# Nanobody design against a putative Idiomarinaceae transcriptional regulator

The target is a putative transcriptional regulator from Idiomarinaceae, possibly one domain of it.

Target sequence: MQNAISICKAFGDETRMQIMLMLFSAEELCVCELTAALDLSQPKISRHINILRGANLVESERRGQWMFYRIASSAPAWVDALLQSEQTQFGPALMRANERLSGMASRPSCC

Starting nanobody, numbered sequentially along the chain: DVQLVESGGGLVQPGGSLRLSCAASESSSRPLSMAWYRQGPGEQRELVAVIFTTGSTEYADSVKGRFTISRDNAKNMVYLLMSNLRPEDTAVYYCNRFFSGPWGQGTQVTVSS

Predicted starting complex, target first:
Amino acid sequence: MQNAISICKAFGDETRMQIMLMLFSAEELCVCELTAALDLSQPKISRHINILRGANLVESERRGQWMFYRIASSAPAWVDALLQSEQTQFGPALMRANERLSGMASRPSCC
Amino acid sequence: DVQLVESGGGLVQPGGSLRLSCAASESSSRPLSMAWYRQGPGEQRELVAVIFTTGSTEYADSVKGRFTISRDNAKNMVYLLMSNLRPEDTAVYYCNRFFSGPWGQGTQVTVSS
Repeated sequence: MQNAISICKAFGDETRMQIMLMLFSAEELCVCELTAALDLSQPKISRHINILRGANLVESERRGQWMFYRIASSAPAWVDALLQSEQTQFGPALMRANERLSGMASRPSCC
Repeated sequence: DVQLVESGGGLVQPGGSLRLSCAASESSSRPLSMAWYRQGPGEQRELVAVIFTTGSTEYADSVKGRFTISRDNAKNMVYLLMSNLRPEDTAVYYCNRFFSGPWGQGTQVTVSS
């Protein structure tokens, strides 16, 4: 079920906002990339992803043994506008996340 | 399968300017945030600048005020205008999608007298 209240509740967390902004910027990422970029445990990232999937904001695709995540194609158009607006506010945090991801030794082979 | 080709590097004297170019060989379903990175001798790769889908930008402190990232969506090009270059800017410069993976060959920038 997609409605504005459910979507706003899902965005009401700094980590989930950062996940959405990362997916908005990179198109798709796997769980290990999100974990490394945000410097959080995989169970915490998975919990946040499940909340976002429950709000129909994120969808997954299995490739081999790995799951890739992207912004759901069914997400309403105003979600894109929100993410565009929030990119500026989260700019420094997104740069730090990118620096962690760039230092990741085994990044490319989540698939 | 995105191919990103960097160009525009070269030898330049301190205080000089150089414009790097990045040609994207693949389009995505929507505009993506793009970034420039650099790696100096014996150093880890560092993020230099990002241009978000809105056109807003962020820069590493070491280059703020001297470098300008820009893009031309019609040509699928991303640029890095580097001004007032210093020897410490010597590095291989890479273009990539923000939060993206595989790296190209890069383009060498050498700032030396």

All structures and binding effects here are computed predictions, not measurements.

## CDR1 and CDR3

S28D+S100R, applied to this binder, yields a predicted affinity equivalent to that of the starting design. In CDR1, S28 only grazes target E27, and aspartate puts a like charge near that glutamate. In CDR3, S100 makes a backbone hydrogen bond to target R107, whereas arginine merely brushes R107 and A26. Neither new charge finds a partner, and the starting design remains the parent, the best design so far.

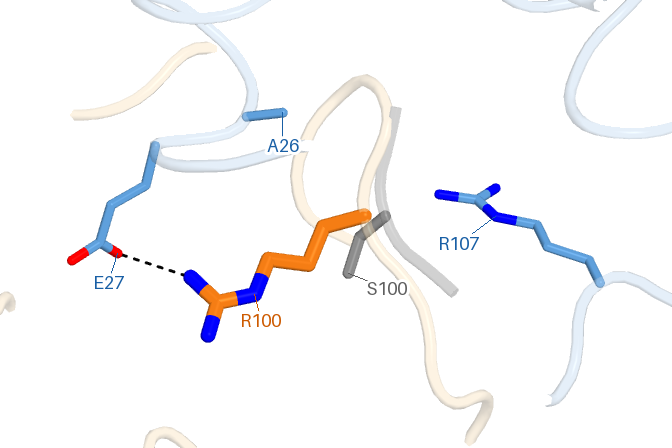
S100R near target A26, E27 and R107, with the old side chain in gray, the new one in orange and target residues in blue. Each close-up shows one of several predicted models, with close polar atoms joined by dashes; some don't hold up in repeat predictions, and the text doesn't count them.

Against the target, the L32H+S100N variant is predicted to perform better than the parent. L32 in CDR1 rests against target E27; histidine keeps that contact and adds a hydrogen bond, a plausible advantage beside a carboxylate. N100 gives up the backbone bond to target R107, while binder S56 settles against target T88. The gain belongs to the pair, and this candidate becomes the parent.

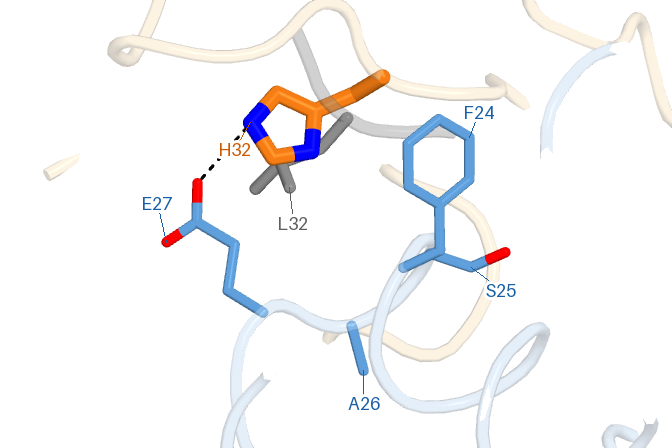
L32H beside target F24, S25, A26 and E27.

For S33G+F99D, the computed binding outlook is strongly negative. In the parent, S33 hydrogen-bonds to target Q87. F99 in CDR3 nestles among target M22, S25, A26, L94, A97, N98 and L101, and its backbone bonds to R107. The candidate has no reliable modelled pose. A carboxylate in that largely nonpolar pocket is the likelier problem, though glycine may also loosen CDR1.

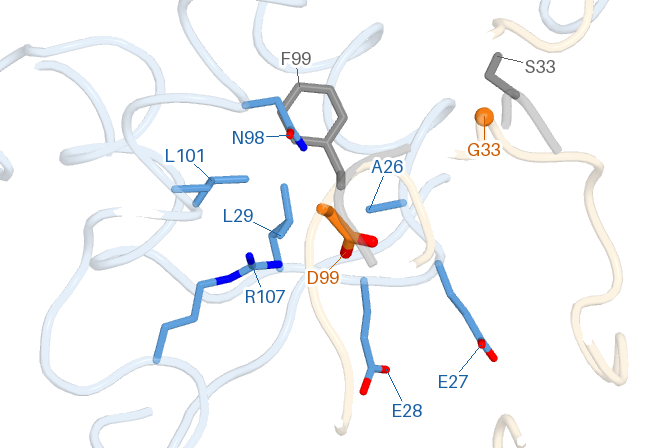
F99D and S33G, with target A26, E27, N98, L101 and R107.

## CDR2 and CDR1

With F52S+S56E, the modelled complex seems more loosely bound. F52 in CDR2 lies across target Q87, G91 and L94, whereas the small serine meets only F90. S56 both touches and hydrogen-bonds to target T88, which glutamate hardly reaches. Binder T53, T54 and E58 also lose contacts with target Q87, Q84 and P92, respectively, suggesting that the whole loop sits less well.

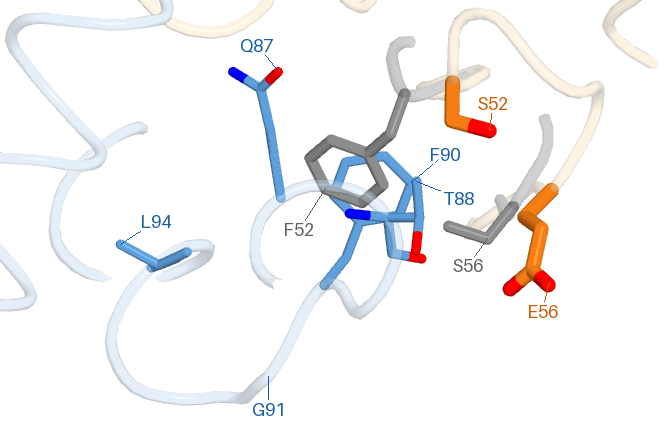
F52S and S56E, with target Q87, T88, F90, G91 and L94.

For the H32Y+S33P variant, the predicted strength of binding persists. Tyrosine reproduces histidine's packing and hydrogen bond with target E27. Proline cannot keep serine's bond to target Q87, but leans on target S25 instead, and framework Y37 gains contact with target N98. This stretch of CDR1 appears to accept quite different side chains. The parent is unchanged.

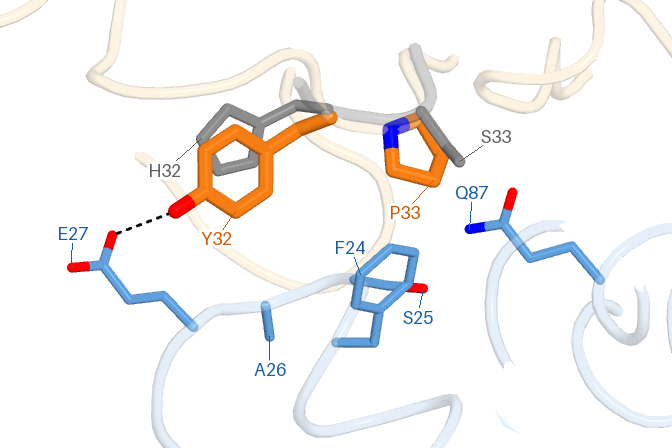
H32Y and S33P, with target S25, E27 and Q87.

The computed verdict on P31S is unchanged binding. Neither proline nor serine at this CDR1 position contacts the target consistently, and the ring's rigidity seems dispensable. Elsewhere, binder Y37 gains contact with target N98 as binder S56 loses its packing with target T88. The mutation is not kept.

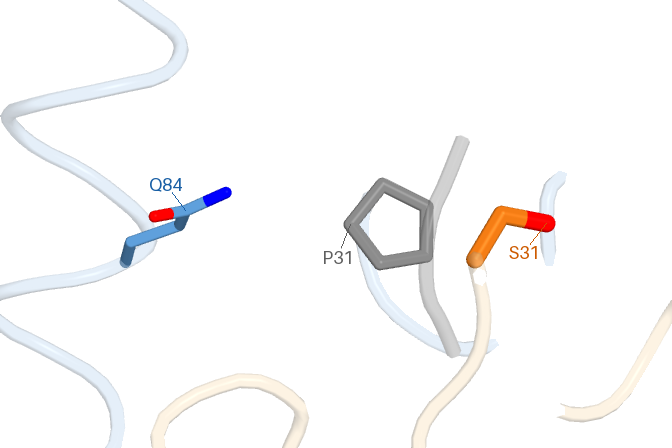
P31S, shown with target Q84.

## The aromatic positions and the CDR1 flank

F98S, applied to this binder, yields a looser predicted binder of the target. F98 in CDR3 sits against L94 and N98 on a target helix. Serine leaves L94 and makes only glancing contact with target S25, A26 and N98. This single mutation suggests that the ring supplies nonpolar bulk that a short hydroxyl side chain cannot replace.

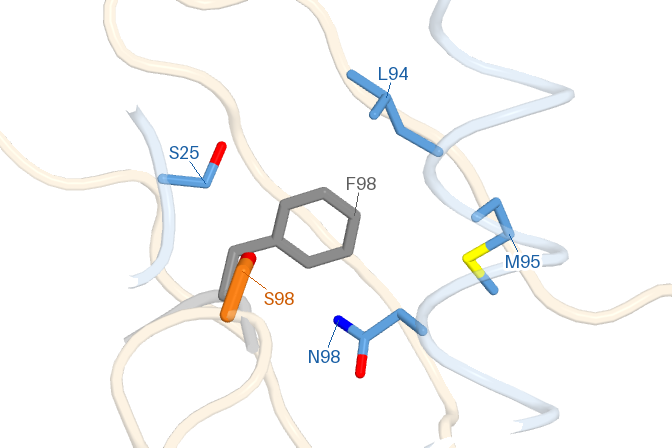
F98S among target S25, L94, M95 and N98.

Against the target, the R30K variant is expected to perform on par with the parent. R30 in CDR1 forms a salt bridge with target D80 in this parent. Lysine keeps the charge but finds no lasting partner, while binder Y37 gains contact with target N98. The bridge apparently contributes little, as is common for exposed ion pairs. R30 stays in the parent.

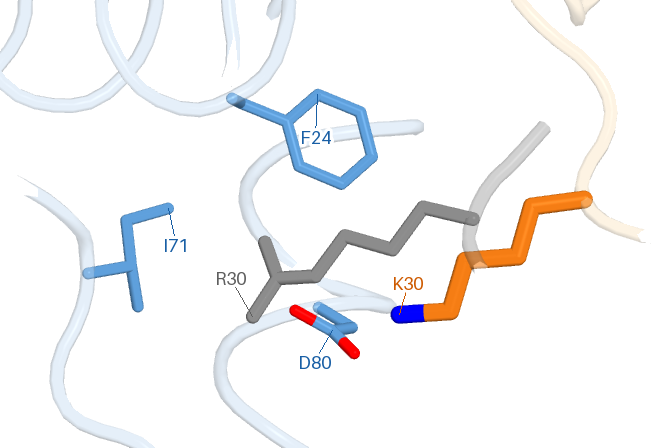
R30K with target F24, I71 and D80.

For F98Y+F99N, the predicted binding outlook is sharply negative. The mutations add a hydroxyl to the ring that meets target L94 and N98, and put a small amide in place of the ring between target M22 and L101. No dependable pose emerges. Both candidates that make position 99 polar fare this way, which points to a need for a hydrophobic group there, although neither changes it alone.

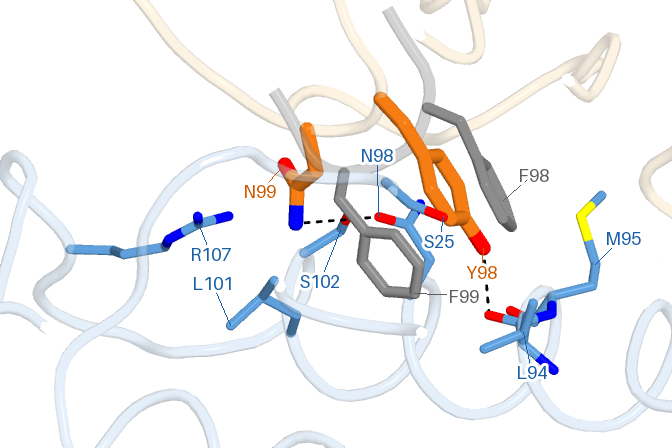
F99N and F98Y, with target S25, L94, M95, N98, L101 and R107.

With F52P+F98L, the complex is predicted to be far more loosely bound. Both of the parent's rings touch target L94, with F52 also covering Q87 and G91, and F98 reaching N98. The candidate cannot be placed on the target with confidence. The replacements are still nonpolar, so lost shape complementarity, or a proline distorting CDR2, may be responsible.

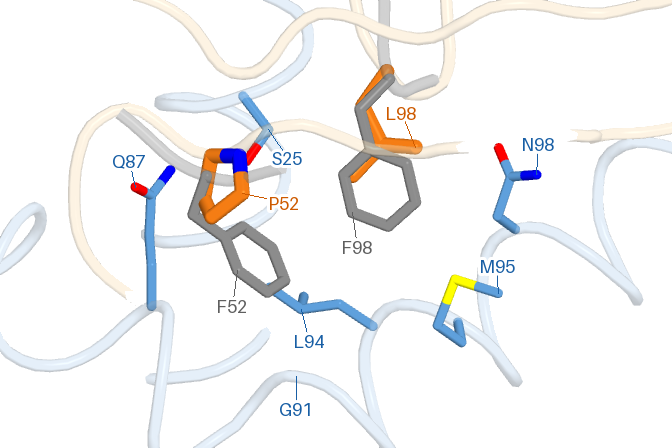
F98L and F52P, with target Q87, G91, L94, M95 and N98.

For the F52L variant, the computed strength of binding shrinks. Leucine retains target Q87 but no longer covers G91 or L94. Binder S56 and E58 lose their packing with target T88 and P92, and a new backbone bond from binder F98 to target N98 does not compensate. Hydrophobicity alone seems insufficient: glycine leaves a flat spot on the target helix that probably suits a broad ring.

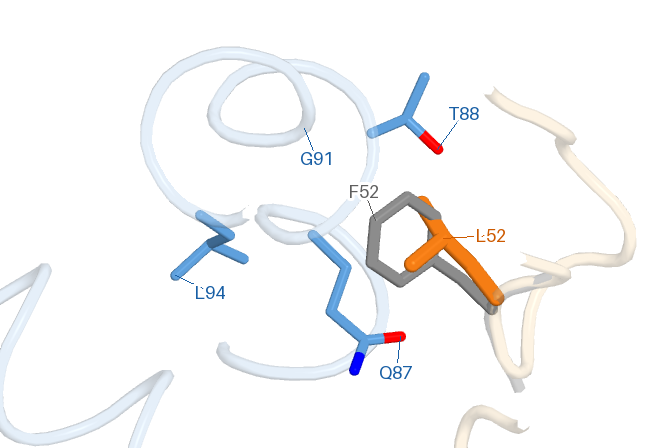
F52L against target Q87, T88, G91 and L94.

The predicted verdict on H32P+N100I is reduced binding. Proline abandons histidine's hydrogen bond and packing with target E27. Isoleucine rests on target A26, where asparagine only skimmed R107. Binder Y37 gains target N98, but T53 loses its bond to target Q87 and S56 its packing with T88. Proline may disturb CDR1, though the pair leaves the cause open. The parent still carries only L32H+S100N.

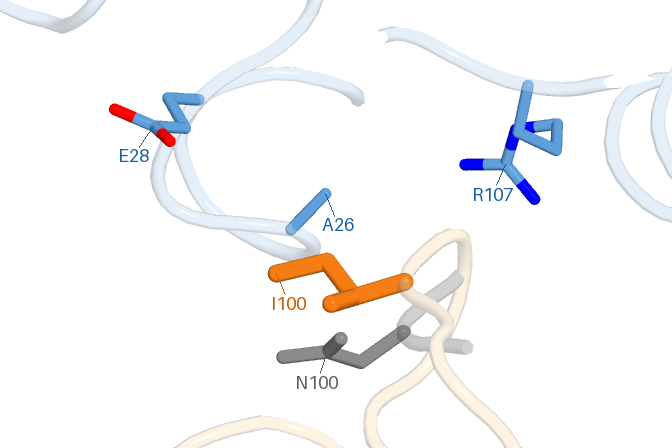
N100I near target A26, E28 and R107.

## Around target S25 and the Q84 to T88 stretch

R30Y+S33N, applied to this binder, yields a tighter predicted binder of the target. Y30 drops arginine's salt bridge with target D80 and makes no stable contact in its place. S33 hydrogen-bonds to target Q87, and the longer asparagine, able to both donate and accept, links Q87 with target S25. That link is an appealing explanation, but neither mutation is isolated here. Both pass into the new parent.

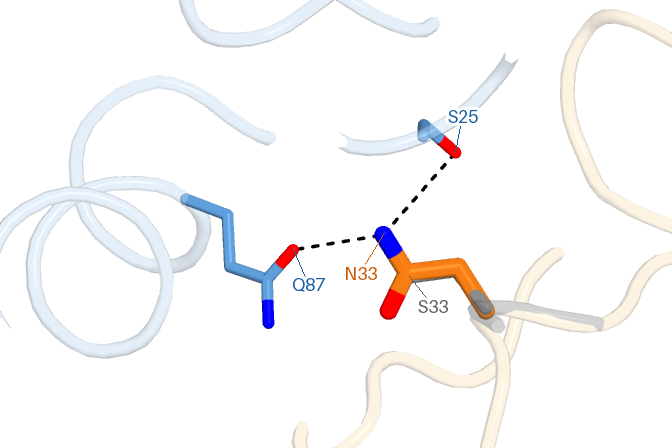
S33N between target S25 and Q87.

Against the target, the F52N+E58M variant is predicted to perform far worse than the parent. N52 hydrogen-bonds to target Q87 but gives up the ring's coverage of G91 and L94. In CDR2, M58 keeps glutamate's contacts with target G91 and M95 but loses P92. Although binder Y37 gains target N98, hydrogen bonds disappear from binder T53 to target Q87, and from T54 and S56 to T88. As with the earlier replacements, F52 appears to help seat its neighbors.

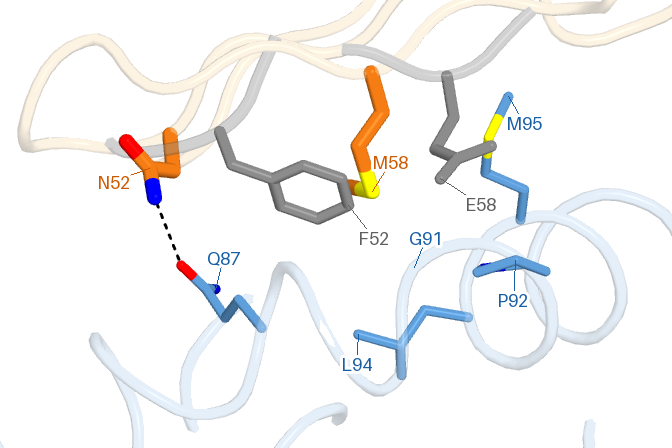
E58M and F52N, with target Q87, G91, P92, L94 and M95.

For T54N, the computed binding outlook is positive. T54 in CDR2 touches target Q84 and hydrogen-bonds to T88. Asparagine keeps the T88 bond and trades the Q84 packing for a hydrogen bond to that residue's backbone. The gain is this mutation's alone, probably because the amide reaches polar groups that threonine cannot engage together. The candidate becomes the parent.

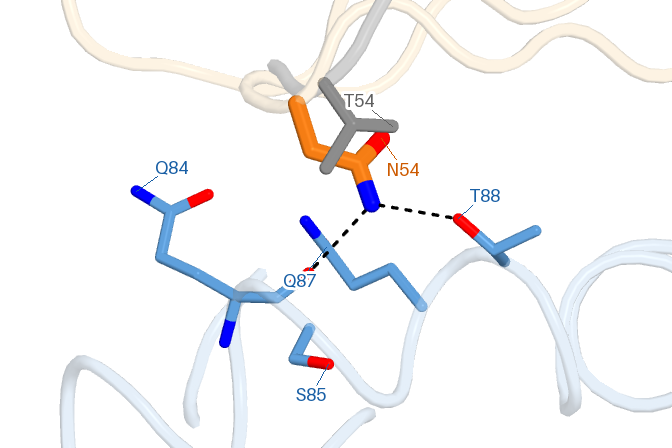
T54N beside target Q84, S85, Q87 and T88.

With H32Y+N33S, the modelled complex seems just as tightly bound. H32 has only slight contact with target E27 in this parent, while tyrosine lies against it and forms a hydrogen bond. Serine loses asparagine's bonds to target S25 and Q87. Binder T53 and N54 gain backbone bonds with target Q87; N54 also closes on target Q84 as T53 loses its bond there. These exchanges may balance, so N33 looks replaceable in this setting. The parent stands.

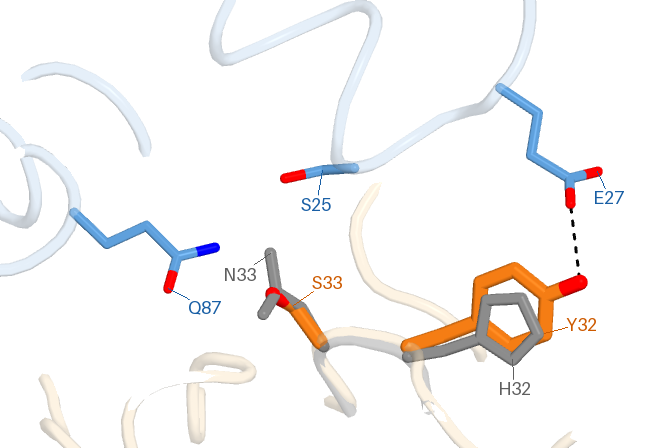
N33S and H32Y, with target S25, E27 and Q87.

For the S56L variant, the predicted strength of binding shrinks greatly. Leucine contacts target T88 just as serine does, and binder N100 even gains a hydrogen bond to target R107. The contacts do not explain the loss. A bulky nonpolar side chain may simply suit this polar edge, or the CDR2 turn, poorly.

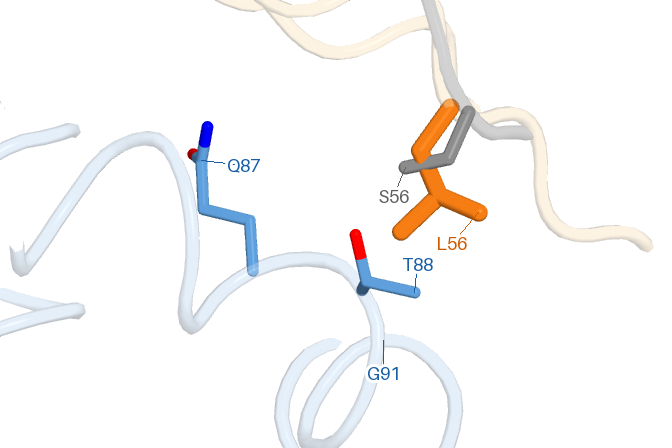
S56L near target Q87, T88 and G91.

The computed verdict on S56L+F98I is greatly reduced binding. L56 again keeps serine's contact with target T88. F98 in this parent touches target L94, M95 and N98, with a backbone bond to N98. Isoleucine loses L94 and bonds through its backbone to target S25 instead, while framework L47 loses target N98. Because S56L alone causes a large predicted loss, the effect of F98I remains unclear.

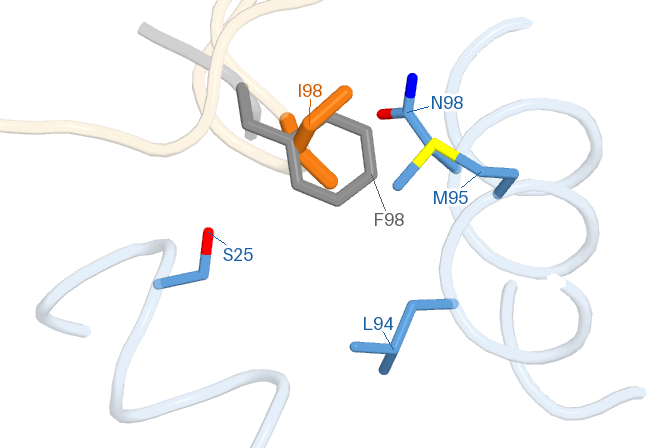
F98I among target S25, L94, M95 and N98.

H32Y, applied to this binder, yields a predicted affinity matching the parent's. Both rings only graze target E27. The hydrogen bond that tyrosine makes in the earlier paired candidates is absent, so it seems to depend on context. H32 is retained.

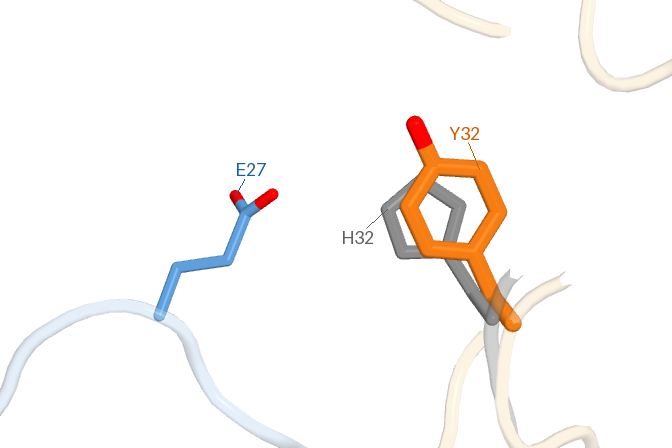
H32Y beside target E27.

## The interface as a whole

The best design carries R30Y+L32H+S33N+T54N+S100N. It has a confidently modelled interface and is predicted to bind far better than the starting nanobody.

Final sequence: DVQLVESGGGLVQPGGSLRLSCAASESSSYPHNMAWYRQGPGEQRELVAVIFTNGSTEYADSVKGRFTISRDNAKNMVYLLMSNLRPEDTAVYYCNRFFNGPWGQGTQVTVSS

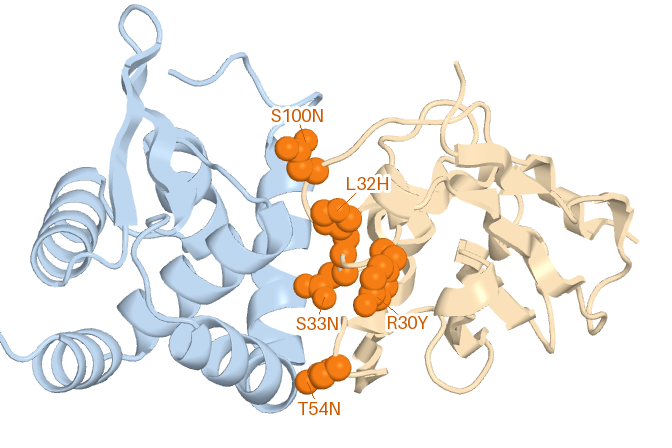
The final complex, with the target in pale blue, the binder in pale orange and side chains that differ from the start as orange spheres.

The predictions favor an aromatic core: binder F52 across target Q87, G91 and L94, F98 against L94, M95 and N98, and F99 in the pocket lined by M22, A26, A97 and L101. Single mutations support F52 and F98, while the case for F99 rests on paired ones. Binder L47 and V50 beside target M95, Y37 bonded to target N98 and R97 paired with target E27 complete the interface, but are never varied.

At the rim, the predictions favor compact polar side chains: asparagine at binder 54 for target Q84 and T88, serine at 56 and, less certainly, asparagine at 33 for target S25 and Q87. Binder positions 28, 30, 31 and 100 look more permissive, and 32 accepts histidine or tyrosine. The changes they disfavor are smaller or polar replacements for the core phenylalanines, leucine at 56 and possibly proline at 32.